Side-chain replacements in a minibinder for an ArnR1-like protein

The starting design is a helical minibinder of 81 residues that lays its second and third helices against its target, an ArnR1-like winged helix-turn-helix domain-containing protein from Thermoprotei. All structures and binding effects described here are computed, not measured.

Target sequence: MQIDAKLALLILEELALRNGRVRKKYLKTYRMLTYWKGSEYSRKILNKLVEGRYLKIDGEYIVLLKTFKVNKSLNSIYREMRKVLASTS

Starting design: SILEKLLKIAEKRAEEAEKKLDEESLEKAAKAAGVLIKAYDKAKKEGKKISPEIVERMEKILDRVINVLRKYVRKEIAEEQ

In silico complex, binder last:
Amino acid sequence: MQIDAKLALLILEELALRNGRVRKKYLKTYRMLTYWKGSEYSRKILNKLVEGRYLKIDGEYIVLLKTFKVNKSLNSIYREMRKVLASTS
Amino acid sequence: SILEKLLKIAEKRAEEAEKKLDEESLEKAAKAAGVLIKAYDKAKKEGKKISPEIVERMEKILDRVINVLRKYVRKEIAEEQ
Repeated sequence: MQIDAKLALLILEELALRNGRVRKKYLKTYRMLTYWKGSEYSRKILNKLVEGRYLKIDGEYIVLLKTFKVNKSLNSIYREMRKVLASTS
Repeated sequence: SILEKLLKIAEKRAEEAEKKLDEESLEKAAKAAGVLIKAYDKAKKEGKKISPEIVERMEKILDRVINVLRKYVRKEIAEEQ
């Protein structure tokens, strides 16, 4: 299933909507991902996004590093996200 | 089957989350989806053949939960402004 890429895109979308810098505990998509598949899985997704240089972790904060269009279809970057998640396995 | 029972629960929770669009119903839907995913992964790891109909229903439920989550986040942010 390609669900991991969609969830990773939602994390980036929320981060962008929250001005590119947010405390981890206030990132609702990350919290829901933890409910969805557990904290180990949610941490793996974050680490892959860090390795792909989409975001960085700065103490309690998660900071967006790459700009993308929030109000456009997430499908426009979905293929790239699938590659990022696969390449770090 | 266990997967069919879990599918029905997740479908019900996703429908409730779509109607209420609140954090509590979304959390219940996400948790039900998580249980469903874990059961699916276990069955695949055990080499079990899972019918295409079950896989399609599962994918649709997961997309429903994702869409509700996306809607909820946008709603929450709009209310903060």

Binder helix 2 rests on the target's Met32, Tyr35 and Trp36. Helix 3 presents Leu62, Val65, Ile66 and Leu69 to a largely nonpolar target surface that includes Ile3, Leu7, Leu10, Met32 and Trp36. Farther along, its charged side chains pair with the target's Glu13, Arg18 and Lys28. Each variant is made from the parent, meaning the best binder design so far.

Variant 1. Leu62Lys puts a positive charge on helix 3, where leucine touches the target's Met1, Ile3 and Trp36. The replacement is predicted to weaken binding greatly and is dropped. No reliable bound arrangement emerges, so new contacts cannot be described. The likely cost is stripping water from a charged group and placing it among nonpolar side chains.

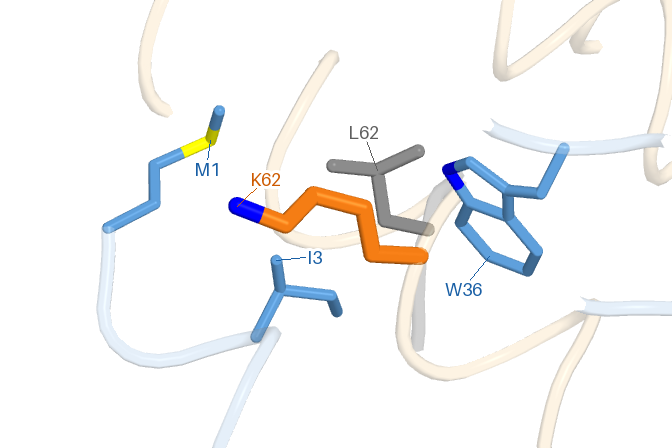
Leu62Lys overlaid on the parent's pose, with the old side chain in gray, the new one in orange, and target Met1, Ile3 and Trp36 in blue. Only one of the repeated predictions is pictured each time, with dashes for its possible hydrogen bonds; only those that persist from model to model count as bonds in the text.

Variant 2. Ile66Asp acts one turn along helix 3, on an isoleucine surrounded by the target's Ile3, Lys6, Leu7, Leu10 and Trp36. It comes out far behind in the prediction, and the binder cannot be placed with confidence. Although aspartate might in principle pair with target Lys6, losing the hydrocarbon surface and burying a carboxylate probably cost much more.

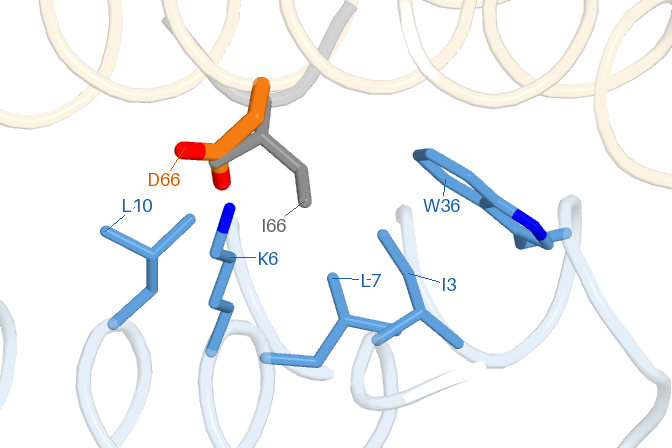
Ile66Asp overlaid on the parent's pose, among target Ile3, Lys6, Leu7, Leu10 and Trp36.

Variant 3. Tyr40Phe removes the hydroxyl from a helix 2 residue that leans on target Met1. Predicted binding is essentially unchanged, and the parent stays. The phenylalanine has no lasting contact with the target, and binder Met58 and Glu59 also let go of Met1. This suggests that the target's first residue contributes little.

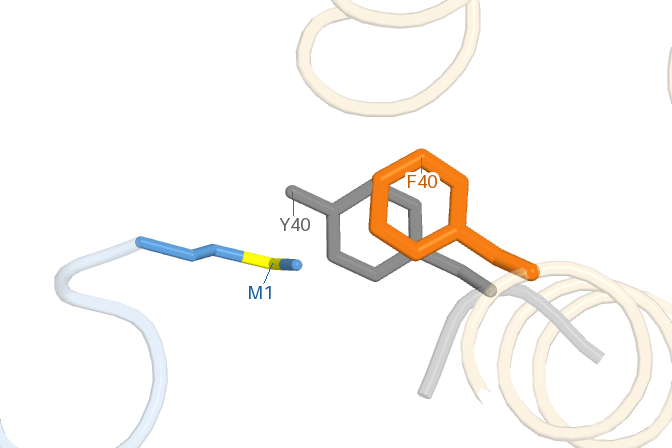
Tyr40Phe beside target Met1.

Variant 4. Leu62Val shortens the side chain that meets target Met1, Ile3 and Trp36. The calculation finds little to choose between the two, so leucine remains. Valine still reaches Ile3 and Trp36 but not Met1, while binder Ile66 loses touch with Ile3. Position 62 apparently tolerates a smaller residue that is still nonpolar.

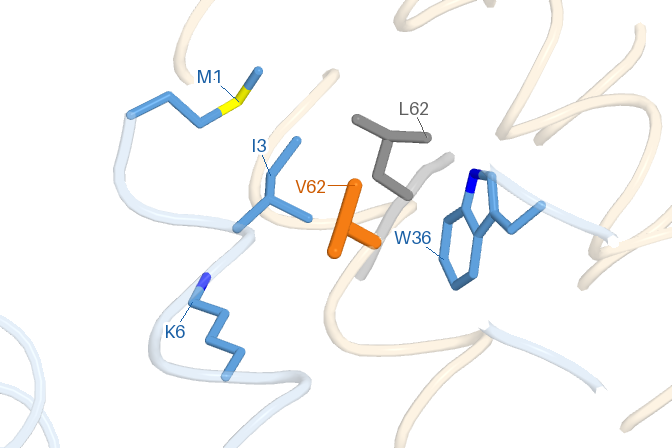
Leu62Val with target Met1, Ile3, Lys6 and Trp36.

Variant 5. Ile37Phe + Leu62Glu changes both contacting helices. Ile37 lies against target Trp36 and Lys37, and Leu62 against target Met1, Ile3 and Trp36. The pair is strongly disfavored by the calculation and yields no dependable complex. A buried charge at position 62 is a plausible cause, as with lysine, but the effect of the phenylalanine cannot be separated out.

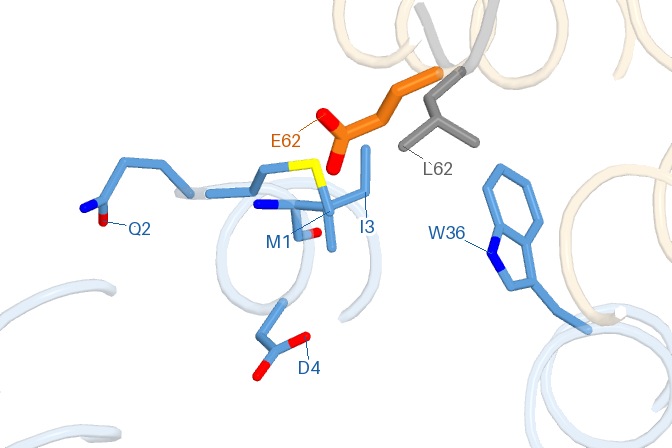
Leu62Glu overlaid on the parent's pose, with target Met1, Gln2, Ile3, Asp4 and Trp36.

Variant 6. Glu59Thr places a short, neutral residue on helix 3, where glutamate touches only target Met1. The prediction is level with the parent, which is retained. Threonine finds no steady partner on the target, again implying that contact with Met1 is dispensable.

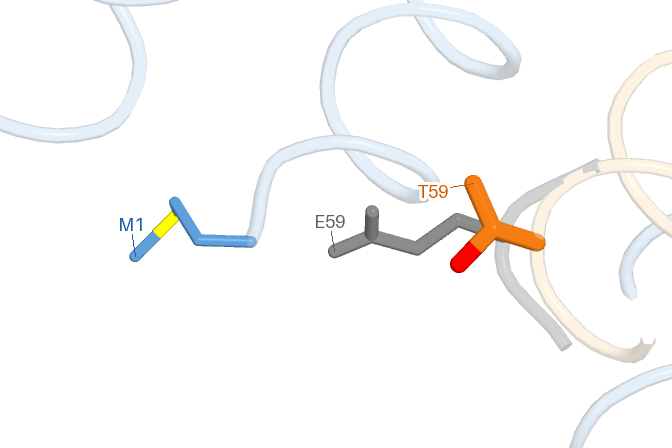
Glu59Thr near target Met1.

Variant 7. Glu76Arg reverses a charge late in helix 3. The glutamate forms salt bridges with target Arg18 and Lys28 but also sits near the like charge of target Glu14. Predicted binding hardly moves, and the replacement is not kept. Arginine makes no persistent target contact. Perhaps the lost attraction and the relieved repulsion cancel, or these ion pairs are worth little in water.

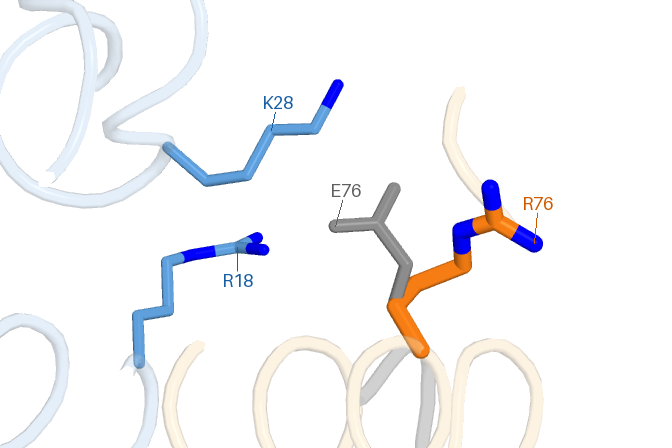
Glu76Arg with target Arg18 and Lys28.

Variant 8. Val73Arg introduces a long, positive side chain on helix 3, where valine rests against target Glu14 and Lys28. The calculation rates it about equal to the parent, so valine stays. Yet arginine forms salt bridges with target Glu13 and Glu14, lies along Leu17 and hydrogen bonds to Thr29, while contacts elsewhere are both gained and lost. The new polar interactions may only repay the cost of dehydrating and ordering a flexible side chain.

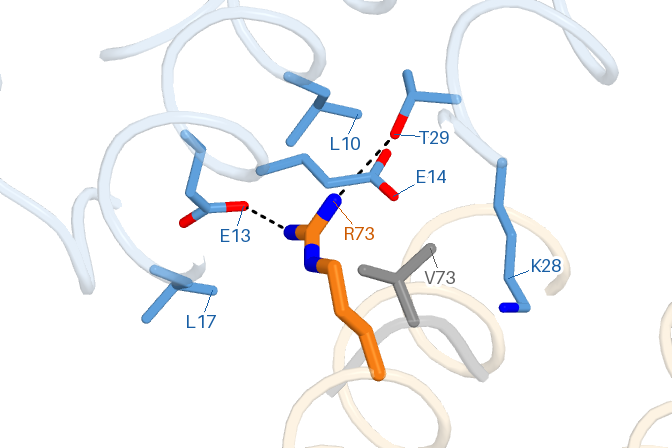
Val73Arg among target Leu10, Glu13, Glu14, Leu17, Lys28 and Thr29.

Variant 9. Glu27Leu makes a helix 2 residue that touches target Tyr35 nonpolar. There is no clear change in predicted binding, and the parent stands. Leucine keeps the Tyr35 contact and adds target Met32, but this site may be too exposed for the extra packing to matter.

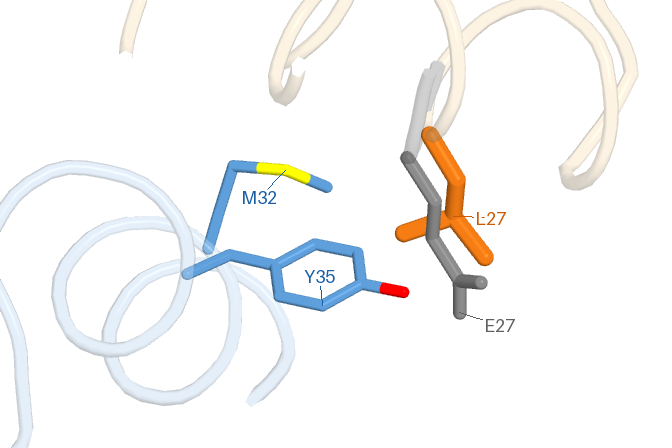
Glu27Leu beside target Met32 and Tyr35.

Variant 10. Ala33Leu enlarges a helix 2 residue that sits against target Trp36. It comes out roughly even in the prediction and is not carried forward. Leucine touches the same tryptophan, while binder Ile66 and Arg70 lose their packing against target Ile3 and Glu13, respectively. The added bulk seems to be accommodated without reaching anything new.

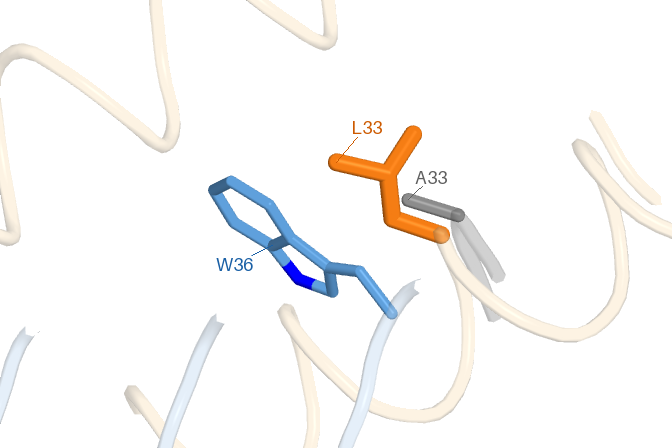
Ala33Leu next to target Trp36.

Variant 11. Gly34Ala adds a methyl group on helix 2, where glycine only grazes target Trp36. The replacement is predicted to strengthen binding, and this variant becomes the parent. Alanine just brushes target Tyr35 and Trp36; binder Ala30 gains contact with target Met32, and binder Glu27 leaves Tyr35. Such light contacts do not readily explain the gain. Alanine favors a helix more than glycine does, so it may steady this part of the binding face.

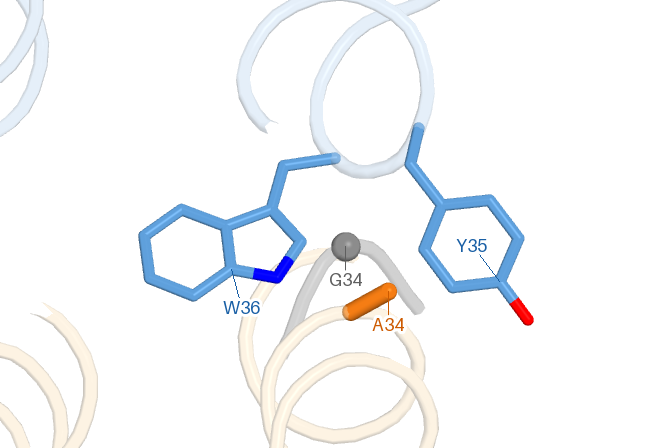
Gly34Ala with target Tyr35 and Trp36.

Variant 12. Ala34Leu + Glu76Pro replaces the new alanine, lightly touching target Tyr35 and Trp36, and the glutamate paired with target Arg18 and Lys28. The variant falls far behind in the prediction, with no trustworthy placement on the target. Leucine may crowd the two aromatic rings, and proline, which lacks a backbone amide hydrogen, may disrupt helix 3. Either or both could be responsible.

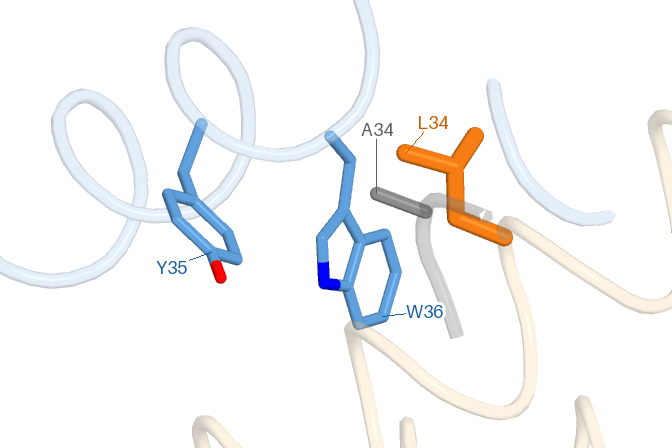
Ala34Leu beside target Tyr35 and Trp36.

Variant 13. Leu62Glu is now made alone, at a leucine that contacts target Met1 and Ile3 in the current parent. It is predicted to weaken binding severely, and the bound arrangement becomes uncertain. Glutamate thus does harm here without any replacement at position 37. With both charge signs disfavored and valine tolerated, the site most likely needs nonpolar character.

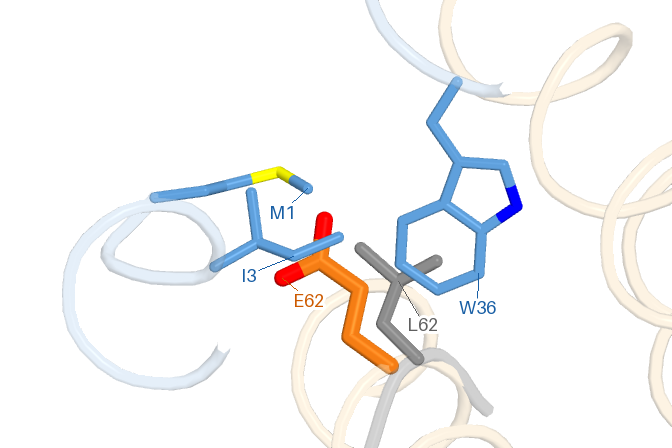
Leu62Glu overlaid on the parent's pose, near target Met1, Ile3 and Trp36.

Variant 14. Ile66Phe brings an aromatic ring to the position that touches target Ile3, Lys6, Leu7 and Trp36. The calculation disfavors it heavily. The ring keeps the first three partners and reaches target Leu10 but loses Trp36, and helix 2 shifts its contact with target Tyr35 from Ala30 to Glu27. Taken with the aspartate result, this suggests that the site demands a particular shape as well as hydrophobicity.

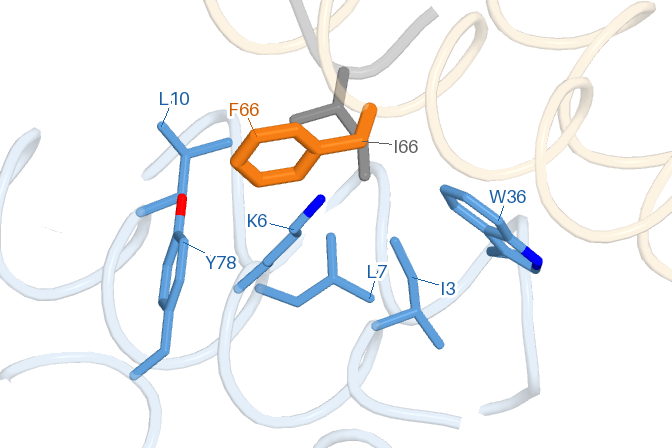
Ile66Phe among target Ile3, Lys6, Leu7, Leu10, Trp36 and Tyr78.

Variant 15. Leu69Phe enlarges a helix 3 residue seated on target Thr29 and Met32. Predicted binding drops sharply. Phenylalanine retains Met32 and trades Thr29 for target Trp36. Meanwhile, binder Ala30 separates from target Met32 and Tyr35, and binder Val73 from target Lys28. Losses on both helices suggest that the ring props the surfaces apart.

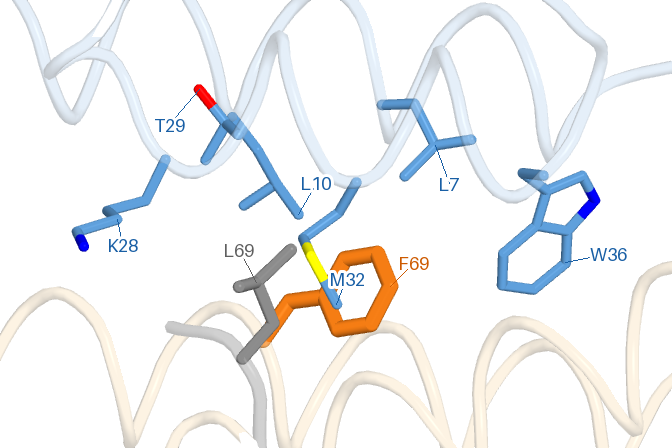
Leu69Phe with target Leu7, Leu10, Lys28, Thr29, Met32 and Trp36.

Variant 16. Leu69Val puts a smaller residue at the same site over target Thr29 and Met32. It comes out behind the parent in the prediction, though by less than phenylalanine. Valine touches target Leu10 and Met32 but misses Thr29, and binder Ala30 again loses target Met32 and Tyr35. Since both a larger and a smaller side chain fare worse, leucine appears well matched to the space, and it stays.

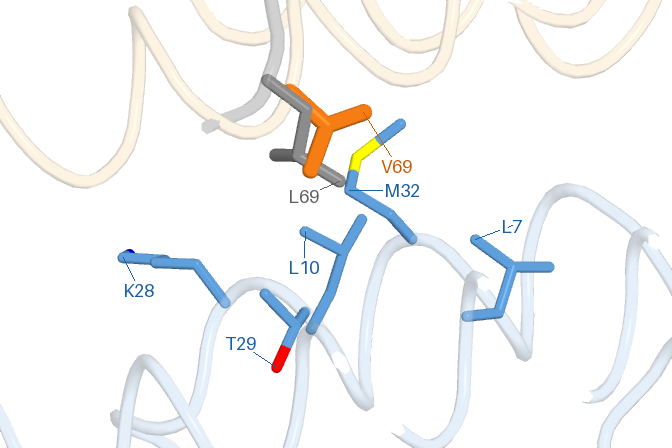
Leu69Val with target Leu7, Leu10, Lys28, Thr29 and Met32.

Variant 17. Glu27Ile + Arg74Ala replaces a glutamate that now has no steady target contact and a helix 3 arginine that pairs with target Glu13 and lies on Leu17. The combination is predicted to weaken binding and is set aside. Isoleucine reaches target Tyr35, alanine keeps neither of the arginine's contacts, and binder Ala30 loses Tyr35 and its backbone hydrogen bond to target Trp36. Because leucine was tolerated at position 27, losing the arginine is a reasonable suspect, but neither replacement is tested alone.

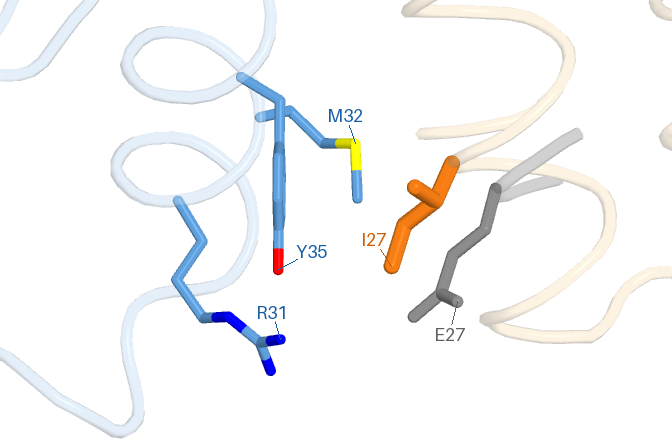
Glu27Ile near target Arg31, Met32 and Tyr35.

Variant 18. Ala30Glu + Val73Leu alters one site on each contacting helix. Ala30 touches target Met32 and Tyr35 and has a backbone hydrogen bond to Trp36, while Val73 meets target Glu14 and Lys28. The pair is favored by the calculation, and both replacements pass into the parent. Glutamate keeps Met32 and the hydrogen bond, leucine adds target Leu10 to valine's contacts, and binder Leu69 also reaches Leu10. Binder Arg74 loses target Leu17, and the salt bridges from binder Glu76 to target Lys28 and from binder Glu80 to target Arg18 disappear. Better nonpolar packing may outweigh these losses, although the credit cannot be divided between the replacements.

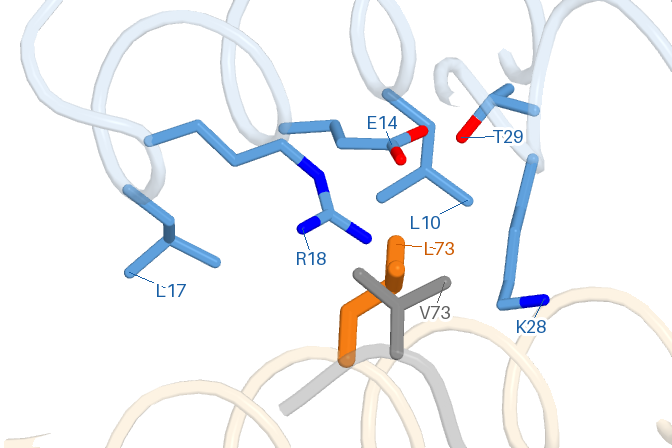
Val73Leu among target Leu10, Glu14, Leu17, Arg18, Lys28 and Thr29.

Variant 19. Lys31Glu reverses the charge of a helix 2 residue lying against target Tyr35. It comes out ahead in the prediction and is kept. Glutamate touches the same tyrosine and forms no salt bridge, so direct contacts do not explain the gain. One possibility is longer-range attraction, since this stretch of the target carries positive charges at Lys28, Arg31 and Lys37.

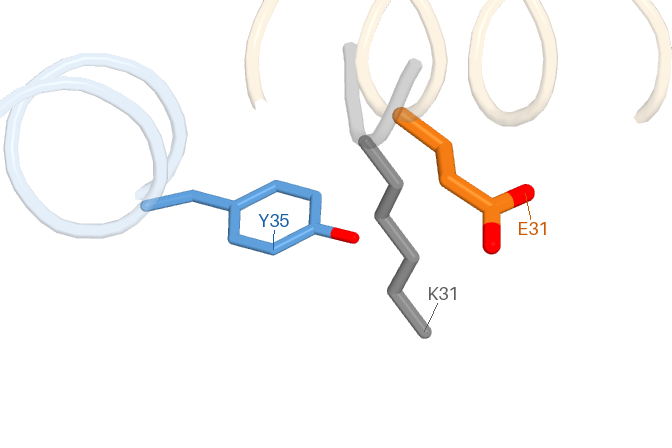
Lys31Glu beside target Tyr35.

The best design overall carries Ala30Glu + Lys31Glu + Gly34Ala + Val73Leu. It is predicted to bind far better than the starting design, and its interface is modelled with confidence.

Final design: SILEKLLKIAEKRAEEAEKKLDEESLEKAEEAAAVLIKAYDKAKKEGKKISPEIVERMEKILDRVINVLRKYLRKEIAEEQ

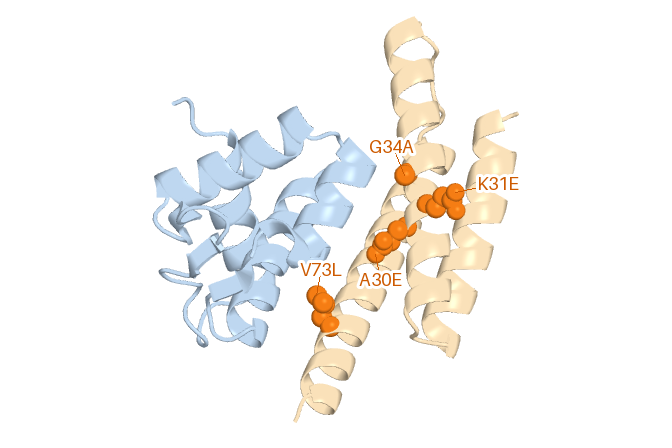
The whole final complex, with the target in pale blue, the binder in pale orange, and side chains that differ from the start as orange spheres.

Against this target, the predictions favor a closely fitted aliphatic stripe on binder helix 3, covering the target's Ile3, Leu7, Leu10, Met32 and Trp36. Binder positions 62, 66 and 69 appear to carry the interface. Position 62 accepts leucine or valine, while isoleucine at 66 and leucine at 69 do best among the residues tried. The changes to avoid are a charge at 62, aspartate at 66, phenylalanine at 66 or 69, and shortening 69 to valine.

On helix 2, facing target Met32, Tyr35 and Trp36, the calculation prefers alanine to glycine at 34 and glutamate to lysine at 31. It also favors glutamate at 30 together with leucine at 73 on helix 3. Keeping binder Arg74 and avoiding leucine at 34 and proline at 76 are sensible precautions, though each rests on a paired replacement. Contacts with target Met1 and the salt bridges from binder positions 73 and 76 can come or go with little predicted effect, so the fit of the nonpolar core deserves attention first.